# Nanobody mutations against a plasmid maintenance system killer family protein

The target was a plasmid maintenance system killer family protein from unclassified Cyanobacteriota.

Target sequence: MIRSAGDKRTKRFLEGDRVKECEQISRKAQLLLRQLNRAKTLQDVSSPRYNRLHQLKGELKEFYSLSIDKQYRIIFRWDSENGDAHDVGITDYH

Starting nanobody, numbered sequentially along the chain: QVQLVESGGGLVQAGGSLRLSCAASGRLFRTYAIAWFRQAPGKEREFVAAVNRGGRTEYADSVKGRFTISRDNAKNTVFLQMNSLKPEDTAVYYCAAGFLFSGARKPDYLSYWGQGTQVTVSS

Predicted structure:
């Protein structure tokens, strides 16, 4: 379950507010966020393969990434003990 | 949540150089794009430069070639090296953070802001 957003803009988006900066990806992002919110394990978001679930490297190793498209991704910290996602953010590759 | 603290501002003669630092607290620093903005008296806050978490940069045309933004993720710090300073560079400089690098030119897209550091360039 999603427990926290990593910034104020993502928090507004998760609360159902229209966020102009995310408008072009809003539908895909909402579908992924609903899947993440229902997840009990990371495997629950590993399918379909175009989600491209992977762990970030180095000092971000607590974080995982899900692809929205070629430019945008969802990042989050995963608590495997409770099945919760924290610090959820919509970010871009560029 | 994250806290941003700017430092390195001061008084410098035209043609001189100054290095600003933006120190961040919290584990999310490395996930953010970081931007510098500046605000001169009586003017609106304007974009200066930005760097994404992967090191890609953007610059305002007015500073391109003179200013260099960089980040040191080991120190949780972003730097703005300002060379060939001009009196028109005089402003309060702010660092700001958000997840969207593509939106870093717009103040409304940035969720967290530092308190600012004064840069004064004398002729």
């Amino acid at each position: 379950m999603i427990r926290s957003a990593g910034d104020k803009r993502t928090k507004r988006f998760l609360e159902g507010d229209r966020v102009k900066e995310c408008e072009q990806i809003s539908r895909k992002a909402q579908l992924l966020l609903r899947q993440l919110n229902r997840a009990k394990t990371l495997q629950d978001v590993s399918s379909p393969r175009y989600n491209r679930l992977h762990q970030l490297k180095g000092e971000l190793k607590e974080f995982y990434s899900l692809s929205i498209d070629k430019q945008y991704r969802i990042i989050f910290r995963w608590d495997s003990e409770n099945g919760d996602a924290h610090d959820v953010g919509i970010t871009d590759y560029h | 949540q994250v806290q941003l603290v700017e430092s390195g501002g001061g008084l410098v003669q035209a043609g001189g150089s100054l290095r600003l630092s933006c120190a961040a607290s919290g584990r999310l620093f490395r996930t953010y794009a970081i931007a510098w903005f500046r605000q001169a008296p009586g003017k609106e806050r304007e974009f200066v430069a930005a760097v994404n978490r992967g090191g890609r940069t953007e610059y305002a045309d007015s500073v391109k070639g003179r200013f260099t933004i960089s980040r040191d993720n080991a120190k949780n710090t972003v730097f703005l090296q300002m060379n060939s300073l001009k009196p028109e560079d005089t402003a309060v400089y702010y660092c700001a953070a958000g997840f969207l690098f593509s939106g870093a030119r717009k103040p409304d897209y940035l969720s967290y802001w530092g308190q600012g550091t004064q840069v004064t360039v004398s002729s």

None of these binders was made or tested, and all structures and binding effects are predictions.

## Trial 1: leucine 28 to isoleucine, phenylalanine 99 to glycine

This variant was predicted to bind far less strongly than the template, the best design so far and at this point the starting nanobody. In CDR1, Leu28 had rested against target Phe63 and Asp87. In CDR3, Phe99 had covered target Gly6, Asp7, Ile75, Gly89 and Thr91. The variant could not be placed reliably. Losing the ring probably cost more than reshaping the leucine, although neither change was tried alone.

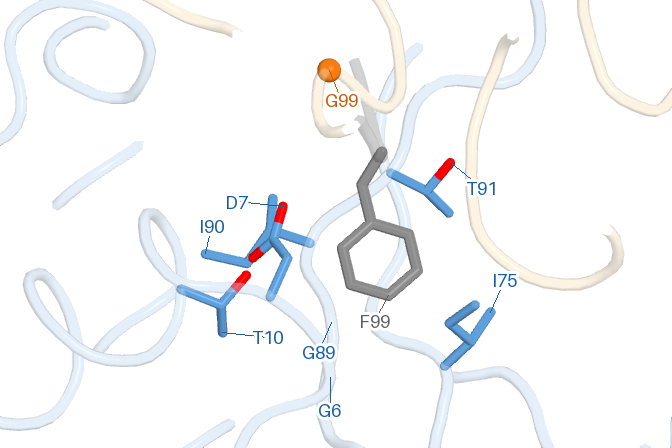
Phenylalanine 99 to glycine, laid onto the earlier pose near target Gly6, Asp7 and Ile75, with the old side chain gray, the new one orange and target residues blue. Each close-up shows one of several predicted models, with close polar atoms joined by dashes; some don't hold up in repeat predictions, and the text doesn't count them.

## Trial 2: arginine 56 to lysine, phenylalanine 101 to alanine

After these mutations, the modelled nanobody held the target more loosely than the template did. Arg56 in CDR2 and Phe101 in CDR3 had both leaned on target His94, and the Phe101 backbone had hydrogen-bonded to target Asp92. No dependable pose emerged, but the smaller side chains may have left the histidine uncovered.

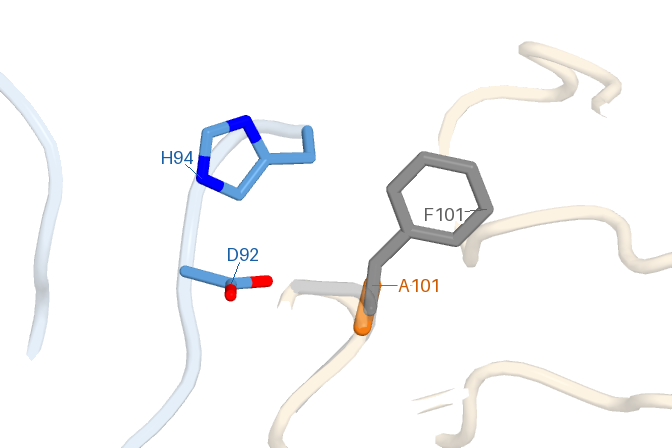
Phenylalanine 101 to alanine, beside target Asp92 and His94.

## Trial 3: arginine 30 to tyrosine, phenylalanine 99 to tyrosine

Applied to the template, this pair was predicted to favor binding. In CDR1, Tyr30 still lay against target Glu59 and Leu60 but gave up the arginine's salt bridge to Glu59. Tyr99 kept most of the phenylalanine's packing and its backbone hydrogen bond to target Thr91, while adding a bond to the backbone of target Asp87. A hydroxyl anchoring an already well-seated ring was a plausible source of the gain. The variant became the template.

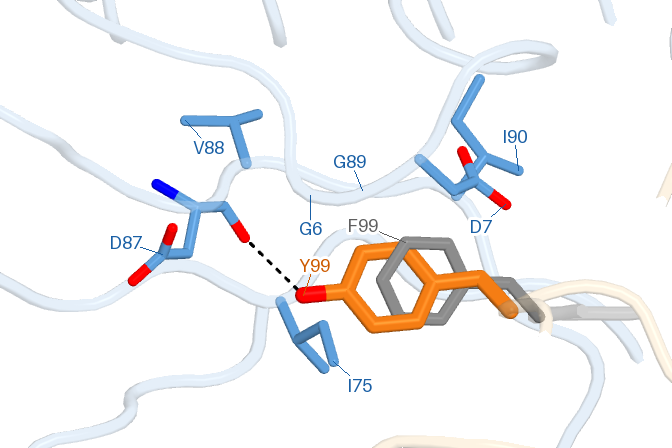
Phenylalanine 99 to tyrosine, among target Gly6, Asp7, Ile75 and Asp87.

## Trial 4: tyrosine 99 to arginine, phenylalanine 101 to histidine, tyrosine 109 to phenylalanine

The computed complex with this CDR3 variant was much weaker than the template's, and its geometry was uncertain. Tyr109 had touched target Glu21, and the Phe101 backbone had bonded to target Asp92. Both positions kept a ring, so the likeliest cause was a flexible, charged Arg99 facing the partly nonpolar patch around target Ile75.

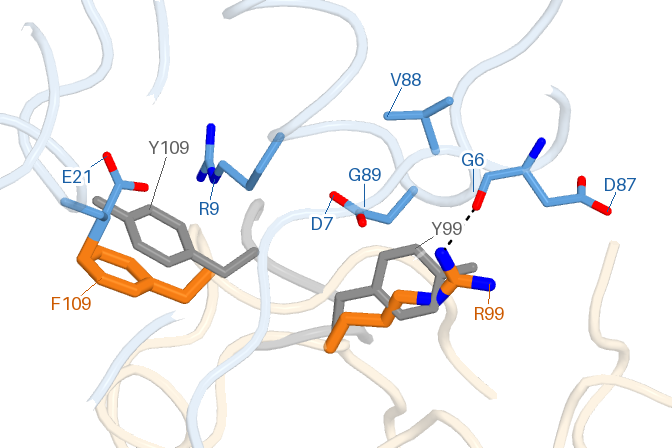
Tyrosine 99 to arginine and tyrosine 109 to phenylalanine, with target Asp7, Arg9, Glu21 and Asp87.

## Trial 5: glycine 98 to glutamine, tyrosine 112 to threonine

The model estimated that these mutations greatly diminished binding, and it found no convincing pose. Gly98 had made no lasting target contact, and Tyr112 had only grazed target Gly6, so lost contacts explained little. Both lay near the base of CDR3, where they may have helped shape the loop.

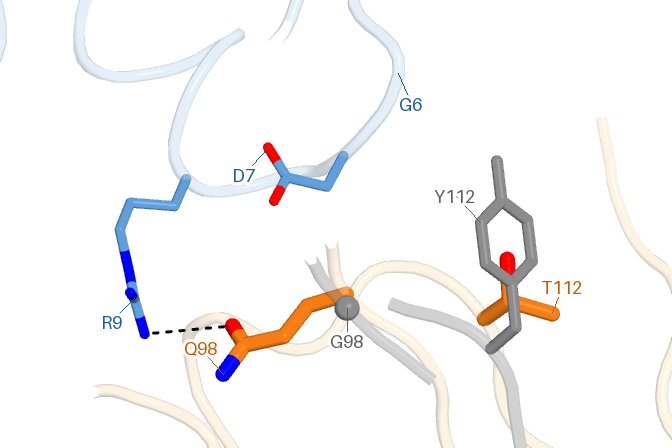
Glycine 98 to glutamine and tyrosine 112 to threonine, near target Gly6, Asp7 and Arg9.

## Trial 6: tyrosine 32 to leucine, glycine 98 to tyrosine, leucine 110 to glutamine

The predicted outcome was a large loss of affinity. In CDR1, Leu32 could not replace the tyrosine's hydrogen bond to the backbone of target Gly6. Yet Tyr98 gained packing on target Asp7 and Arg9, Gln110 made a backbone bond to target Lys8, and the nanobody's Tyr112 took up a bond to Gly6. The contacts alone did not explain the loss, though bulk at position 98 may have strained CDR3.

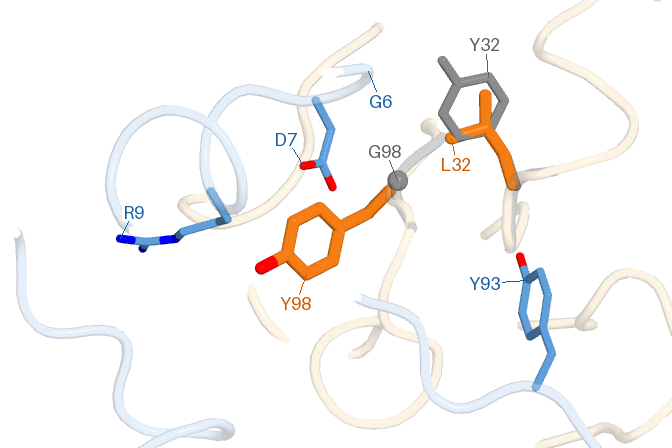
Glycine 98 to tyrosine and tyrosine 32 to leucine, with target Gly6, Asp7 and Arg9.

## Trial 7: leucine 100 to asparagine, aspartate 108 to glycine

This CDR3 variant was expected to bind far less strongly than the template. Leu100 had nestled among target Arg9, Tyr72, Ile90, Thr91 and Asp92, whereas Asn100 only skimmed that site. Position 108 was marginal both before and after. Replacing a hydrophobic anchor with a polar amide probably did the damage, which new contacts elsewhere, including a salt bridge from the nanobody's Arg27 to target Asp87, did not offset.

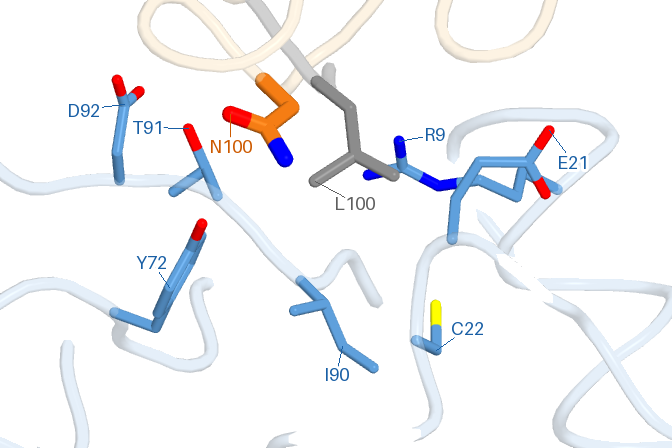
Leucine 100 to asparagine, among target Arg9, Tyr72, Ile90 and Thr91.

## Trial 8: threonine 31 to valine, serine 102 to glutamate

With these mutations, the nanobody's predicted grip was looser than the template's. In CDR1, Val31 kept the threonine's packing on target Phe63 and Ile75 and also reached target Leu60. In CDR3, Glu102 kept the backbone bond to target Asp92 but exchanged the serine's side-chain hydrogen bond for a negative charge beside that aspartate. Repulsion was the more likely explanation.

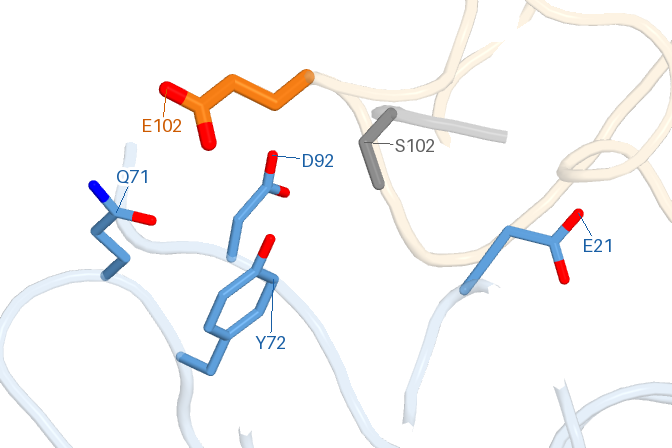
Serine 102 to glutamate, near target Glu21, Tyr72 and Asp92.

## Trial 9: tyrosine 99 to asparagine, glycine 103 to arginine

In the prediction, these changes disfavored binding relative to the template. Asn99 formed hydrogen bonds to target Asp7 and the Ile90 backbone, but lost the ring's packing on target Gly6, Ile75 and Gly89 and its bond to Asp87. Arg103 merely brushed target Glu21 and Tyr72, where glycine had made no stable contact. New polar bonds apparently could not replace the aromatic surface.

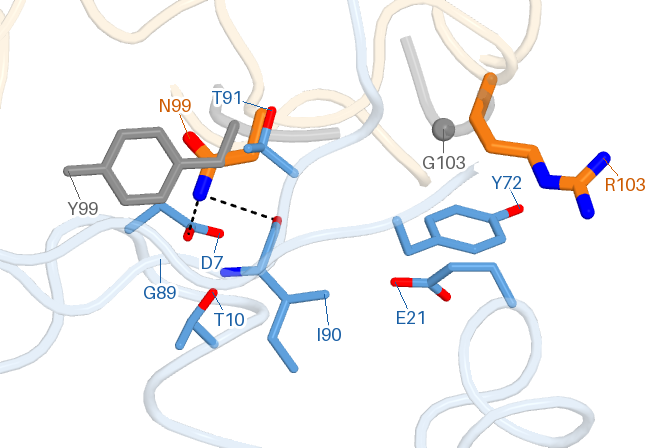
Tyrosine 99 to asparagine and glycine 103 to arginine, with target Asp7, Glu21, Tyr72 and Ile90.

## Trial 10: arginine 27 to glycine, aspartate 108 to threonine

The modelled complex was less tight than the template's. Position 27 in CDR1 had no persistent target contact with either residue, and Thr108 lost only a glancing touch on target Lys8. The contacts did not account for the result.

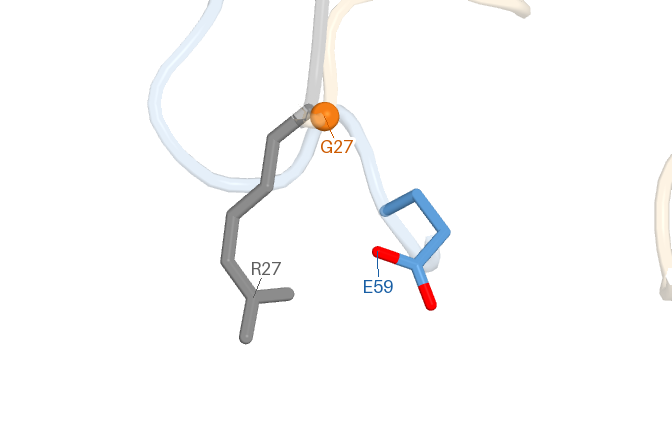
Arginine 27 to glycine, with target Glu59.

## Trial 11: leucine 100 to arginine, serine 102 to arginine

The model estimated that this pair sharply diminished binding, leaving no trustworthy pose. Arg100 put a positive charge into the leucine's site next to target Arg9. Arg102 might have paired with target Asp92 in principle, but was much longer than the serine that had bonded there. Either could have disrupted the fit of CDR3.

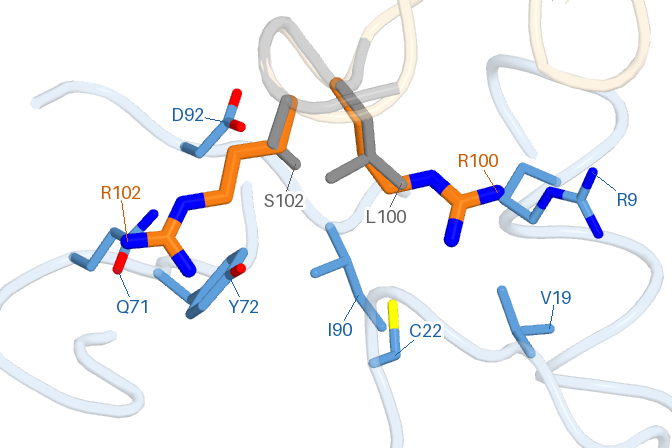
Leucine 100 to arginine and serine 102 to arginine, laid onto the earlier pose near target Arg9, Tyr72 and Asp92.

## Trial 12: arginine 53 to histidine, tyrosine 99 to leucine

Here the prediction was a loss of affinity. In CDR2, His53 kept the arginine's packing on target Tyr93, added a hydrogen bond to it and reached target Leu60. Leu99 still touched target Asp7 and Gly89 but lost Gly6, Ile75 and the bond to Asp87. This suggested that hydrophobicity at position 99 was insufficient without the reach of a ring.

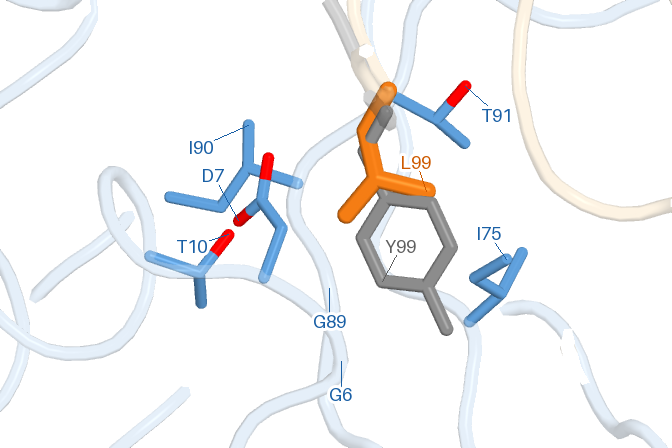
Tyrosine 99 to leucine, near target Gly6, Asp7, Ile75 and Gly89.

## Trial 13: tyrosine 32 to lysine, tyrosine 99 to glutamate

The variant was computed to bind far less strongly than the template and had no well-defined pose. Tyr32 had bonded to the backbone of target Gly6, which lysine could in principle also do. Glu99 was the stronger suspect, since it removed the ring and brought a negative charge toward target Asp7 and Asp87.

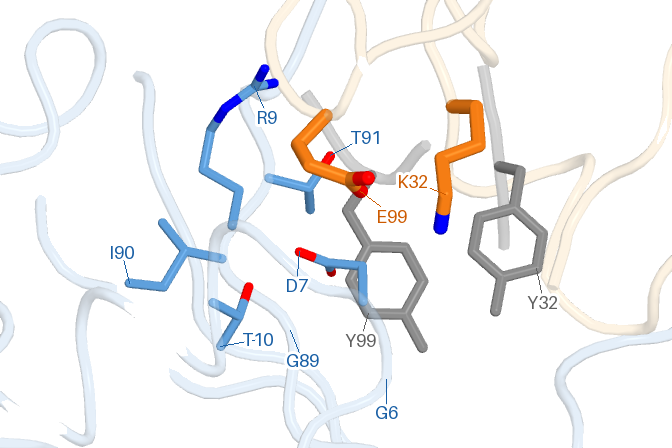
Tyrosine 99 to glutamate and tyrosine 32 to lysine, near target Gly6, Asp7 and Gly89.

## Trial 14: arginine 53 to leucine, serine 102 to glycine

After these substitutions, the nanobody was predicted to hold the target much more loosely than the template did. Arg53 had rested on target Tyr93, and Ser102 had bonded to target Asp92 through both backbone and side chain. The variant's placement was unresolved, but losing the serine hydroxyl and making CDR3 more flexible may have contributed.

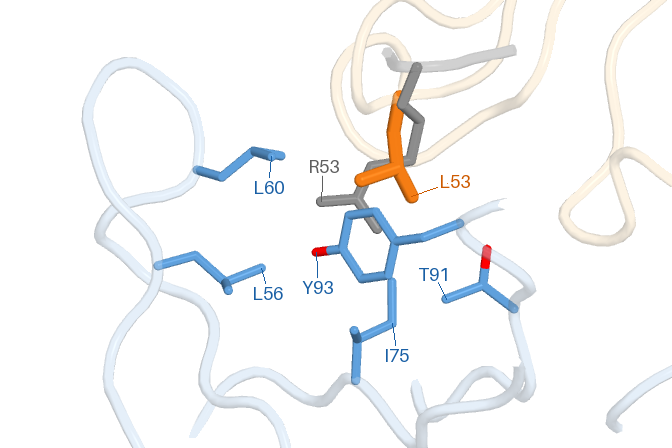
Arginine 53 to leucine, near target Leu60, Ile75 and Tyr93.

## Trial 15: arginine 53 to tyrosine, tyrosine 99 to leucine

Applied to the template, these mutations were predicted to strongly disfavor binding, and no reliable pose was found. Leu99 again removed the ring that had reached target Ile75 and Asp87. The variant differed from the milder trial 12 only at position 53, suggesting that tyrosine fitted less well than histidine beside target Tyr93.

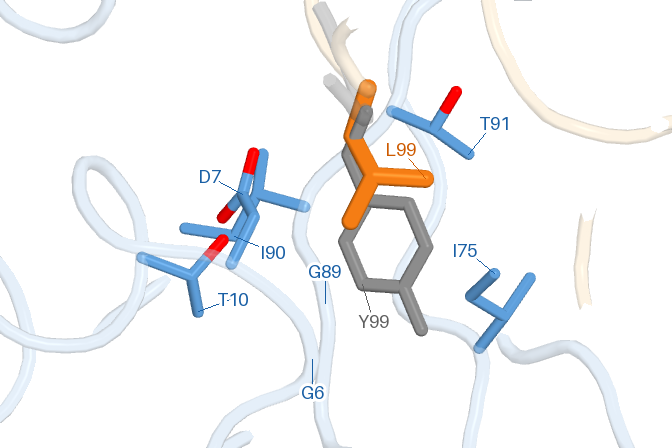
Tyrosine 99 to leucine, with target Gly6, Ile75, Gly89 and Thr91.

## Trial 16: arginine 27 to tyrosine, tyrosine 30 to arginine, glycine 54 to arginine

The predicted complex was tighter than the template's. Tyr27 packed against target Arg77, where arginine had made no lasting contact and would have faced a like charge. Arg30 restored the salt bridge to target Glu59. In CDR2, Arg54 added a hydrogen bond to the backbone of target Tyr93, although it came close to the positive target Arg73. Any of the three could have helped, and all were carried into the new template.

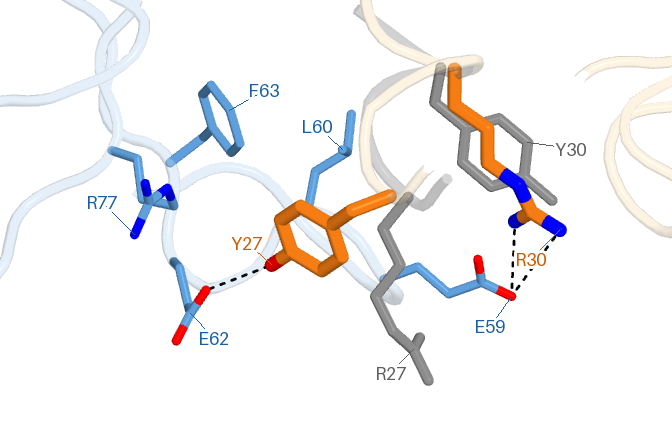
Arginine 27 to tyrosine and tyrosine 30 to arginine, with target Glu59, Leu60, Phe63 and Arg77.

## Trial 17: glycine 98 to glutamate, leucine 100 to glutamine, tyrosine 109 to threonine

The model estimated that these CDR3 mutations diminished binding. Glu98 pressed a like charge against target Asp7. Gln100 hydrogen-bonded to target Arg9 but lost the leucine's packing on target Cys22, Tyr72 and Thr91. Thr109 still touched Arg9 but no longer reached target Glu21. The first two changes echoed earlier losses at those positions, though the effects could not be separated.

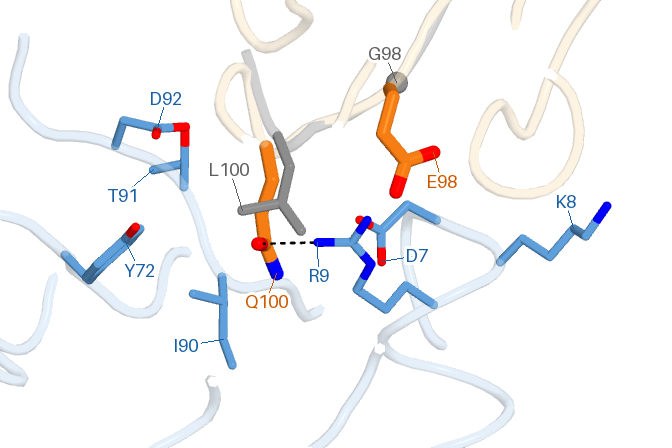
Leucine 100 to glutamine and glycine 98 to glutamate, near target Asp7, Arg9 and Tyr72.

## Trial 18: arginine 54 to lysine, tyrosine 99 to phenylalanine

For this pair, a large loss of affinity was predicted. Lys54 only grazed target Tyr93 and lost the arginine's bond to its backbone. Phe99 preserved the ring's packing and backbone bonds but could not bond to target Asp87. Both changes were conservative, so the drop suggested that one or both of the lost hydrogen bonds mattered considerably.

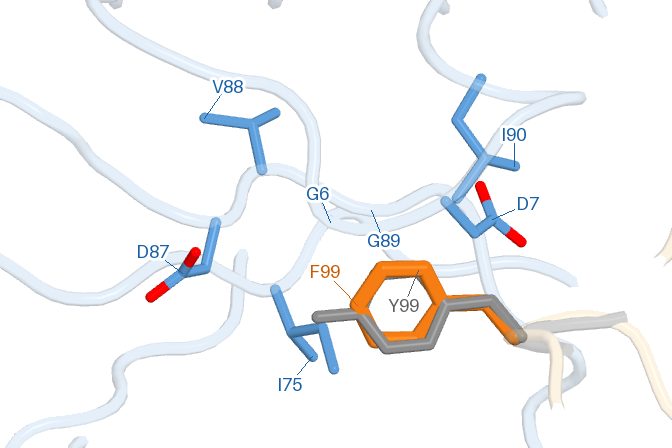
Tyrosine 99 to phenylalanine, among target Gly6, Asp7, Ile75 and Asp87.

## Trial 19: tyrosine 32 to arginine, tyrosine 109 to glycine

This variant was predicted to bind more strongly than the template, and both mutations were kept. Arg32 retained the hydrogen bond to the backbone of target Gly6. Gly109 gave up the tyrosine's contacts with target Arg9 and Glu21 but formed a backbone-to-backbone bond with Arg9, perhaps because the loop could approach more closely. Elsewhere, the nanobody's Tyr27 reached target Phe63 and its Arg54 settled against target Tyr93. Neither mutation could be credited alone.

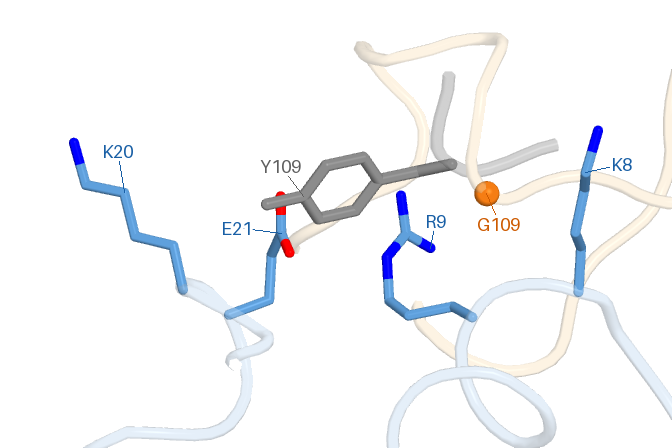
Tyrosine 109 to glycine, near target Lys8, Arg9 and Glu21.

## What the target wanted from a binder

The best design overall came from trial 19, with this sequence: QVQLVESGGGLVQAGGSLRLSCAASGYLFRTRAIAWFRQAPGKEREFVAAVNRRGRTEYADSVKGRFTISRDNAKNTVFLQMNSLKPEDTAVYYCAAGYLFSGARKPDGLSYWGQGTQVTVSS

It differed from the start by Tyr27, Arg32, Arg54, Tyr99 and Gly109. Its predicted binding was far better, although the modelled interface was only moderately certain.

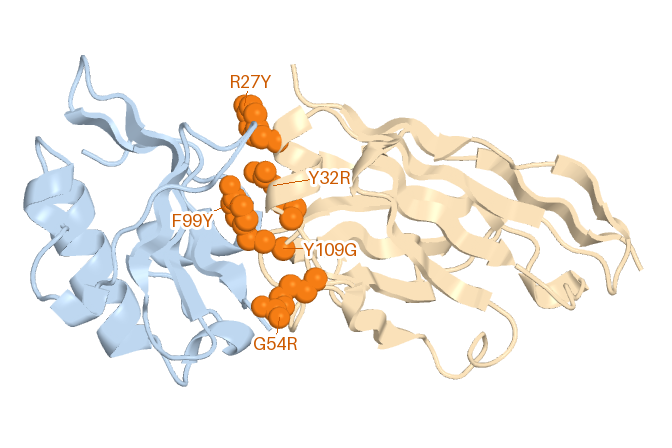
The final complex, with the target pale blue, the nanobody pale orange and side chains that differ from the start as orange spheres.

The predictions favored a CDR3 laid along the target strand from Gly89 to Asp92. Nanobody position 99 did best as tyrosine, with its ring over target Gly6, Asp7, Ile75 and Gly89 and its hydroxyl at the Asp87 backbone. Position 100 suited hydrophobic leucine against target Tyr72 and Ile90, and position 102 suited a small serine bonding to target Asp92. Gly103 and Gly109 made backbone bonds to target Arg9, while the nanobody's Lys106 paired with target Glu21.

Around that core, the favored CDR1 set Tyr27 and Thr31 against target Leu60 and Phe63, Arg30 against target Glu59, and a hydrogen-bond donor at position 32 against the target Gly6 backbone. In CDR2, the favored Arg54 reached target Tyr93 and His94.

The predictions argued against nonaromatic residues at nanobody position 99, polar or charged residues at 100, replacing Gly98 or Ser102, and placing acids beside target Asp7 or Asp92. Because every trial combined mutations, these preferences were inferred from patterns across the variants.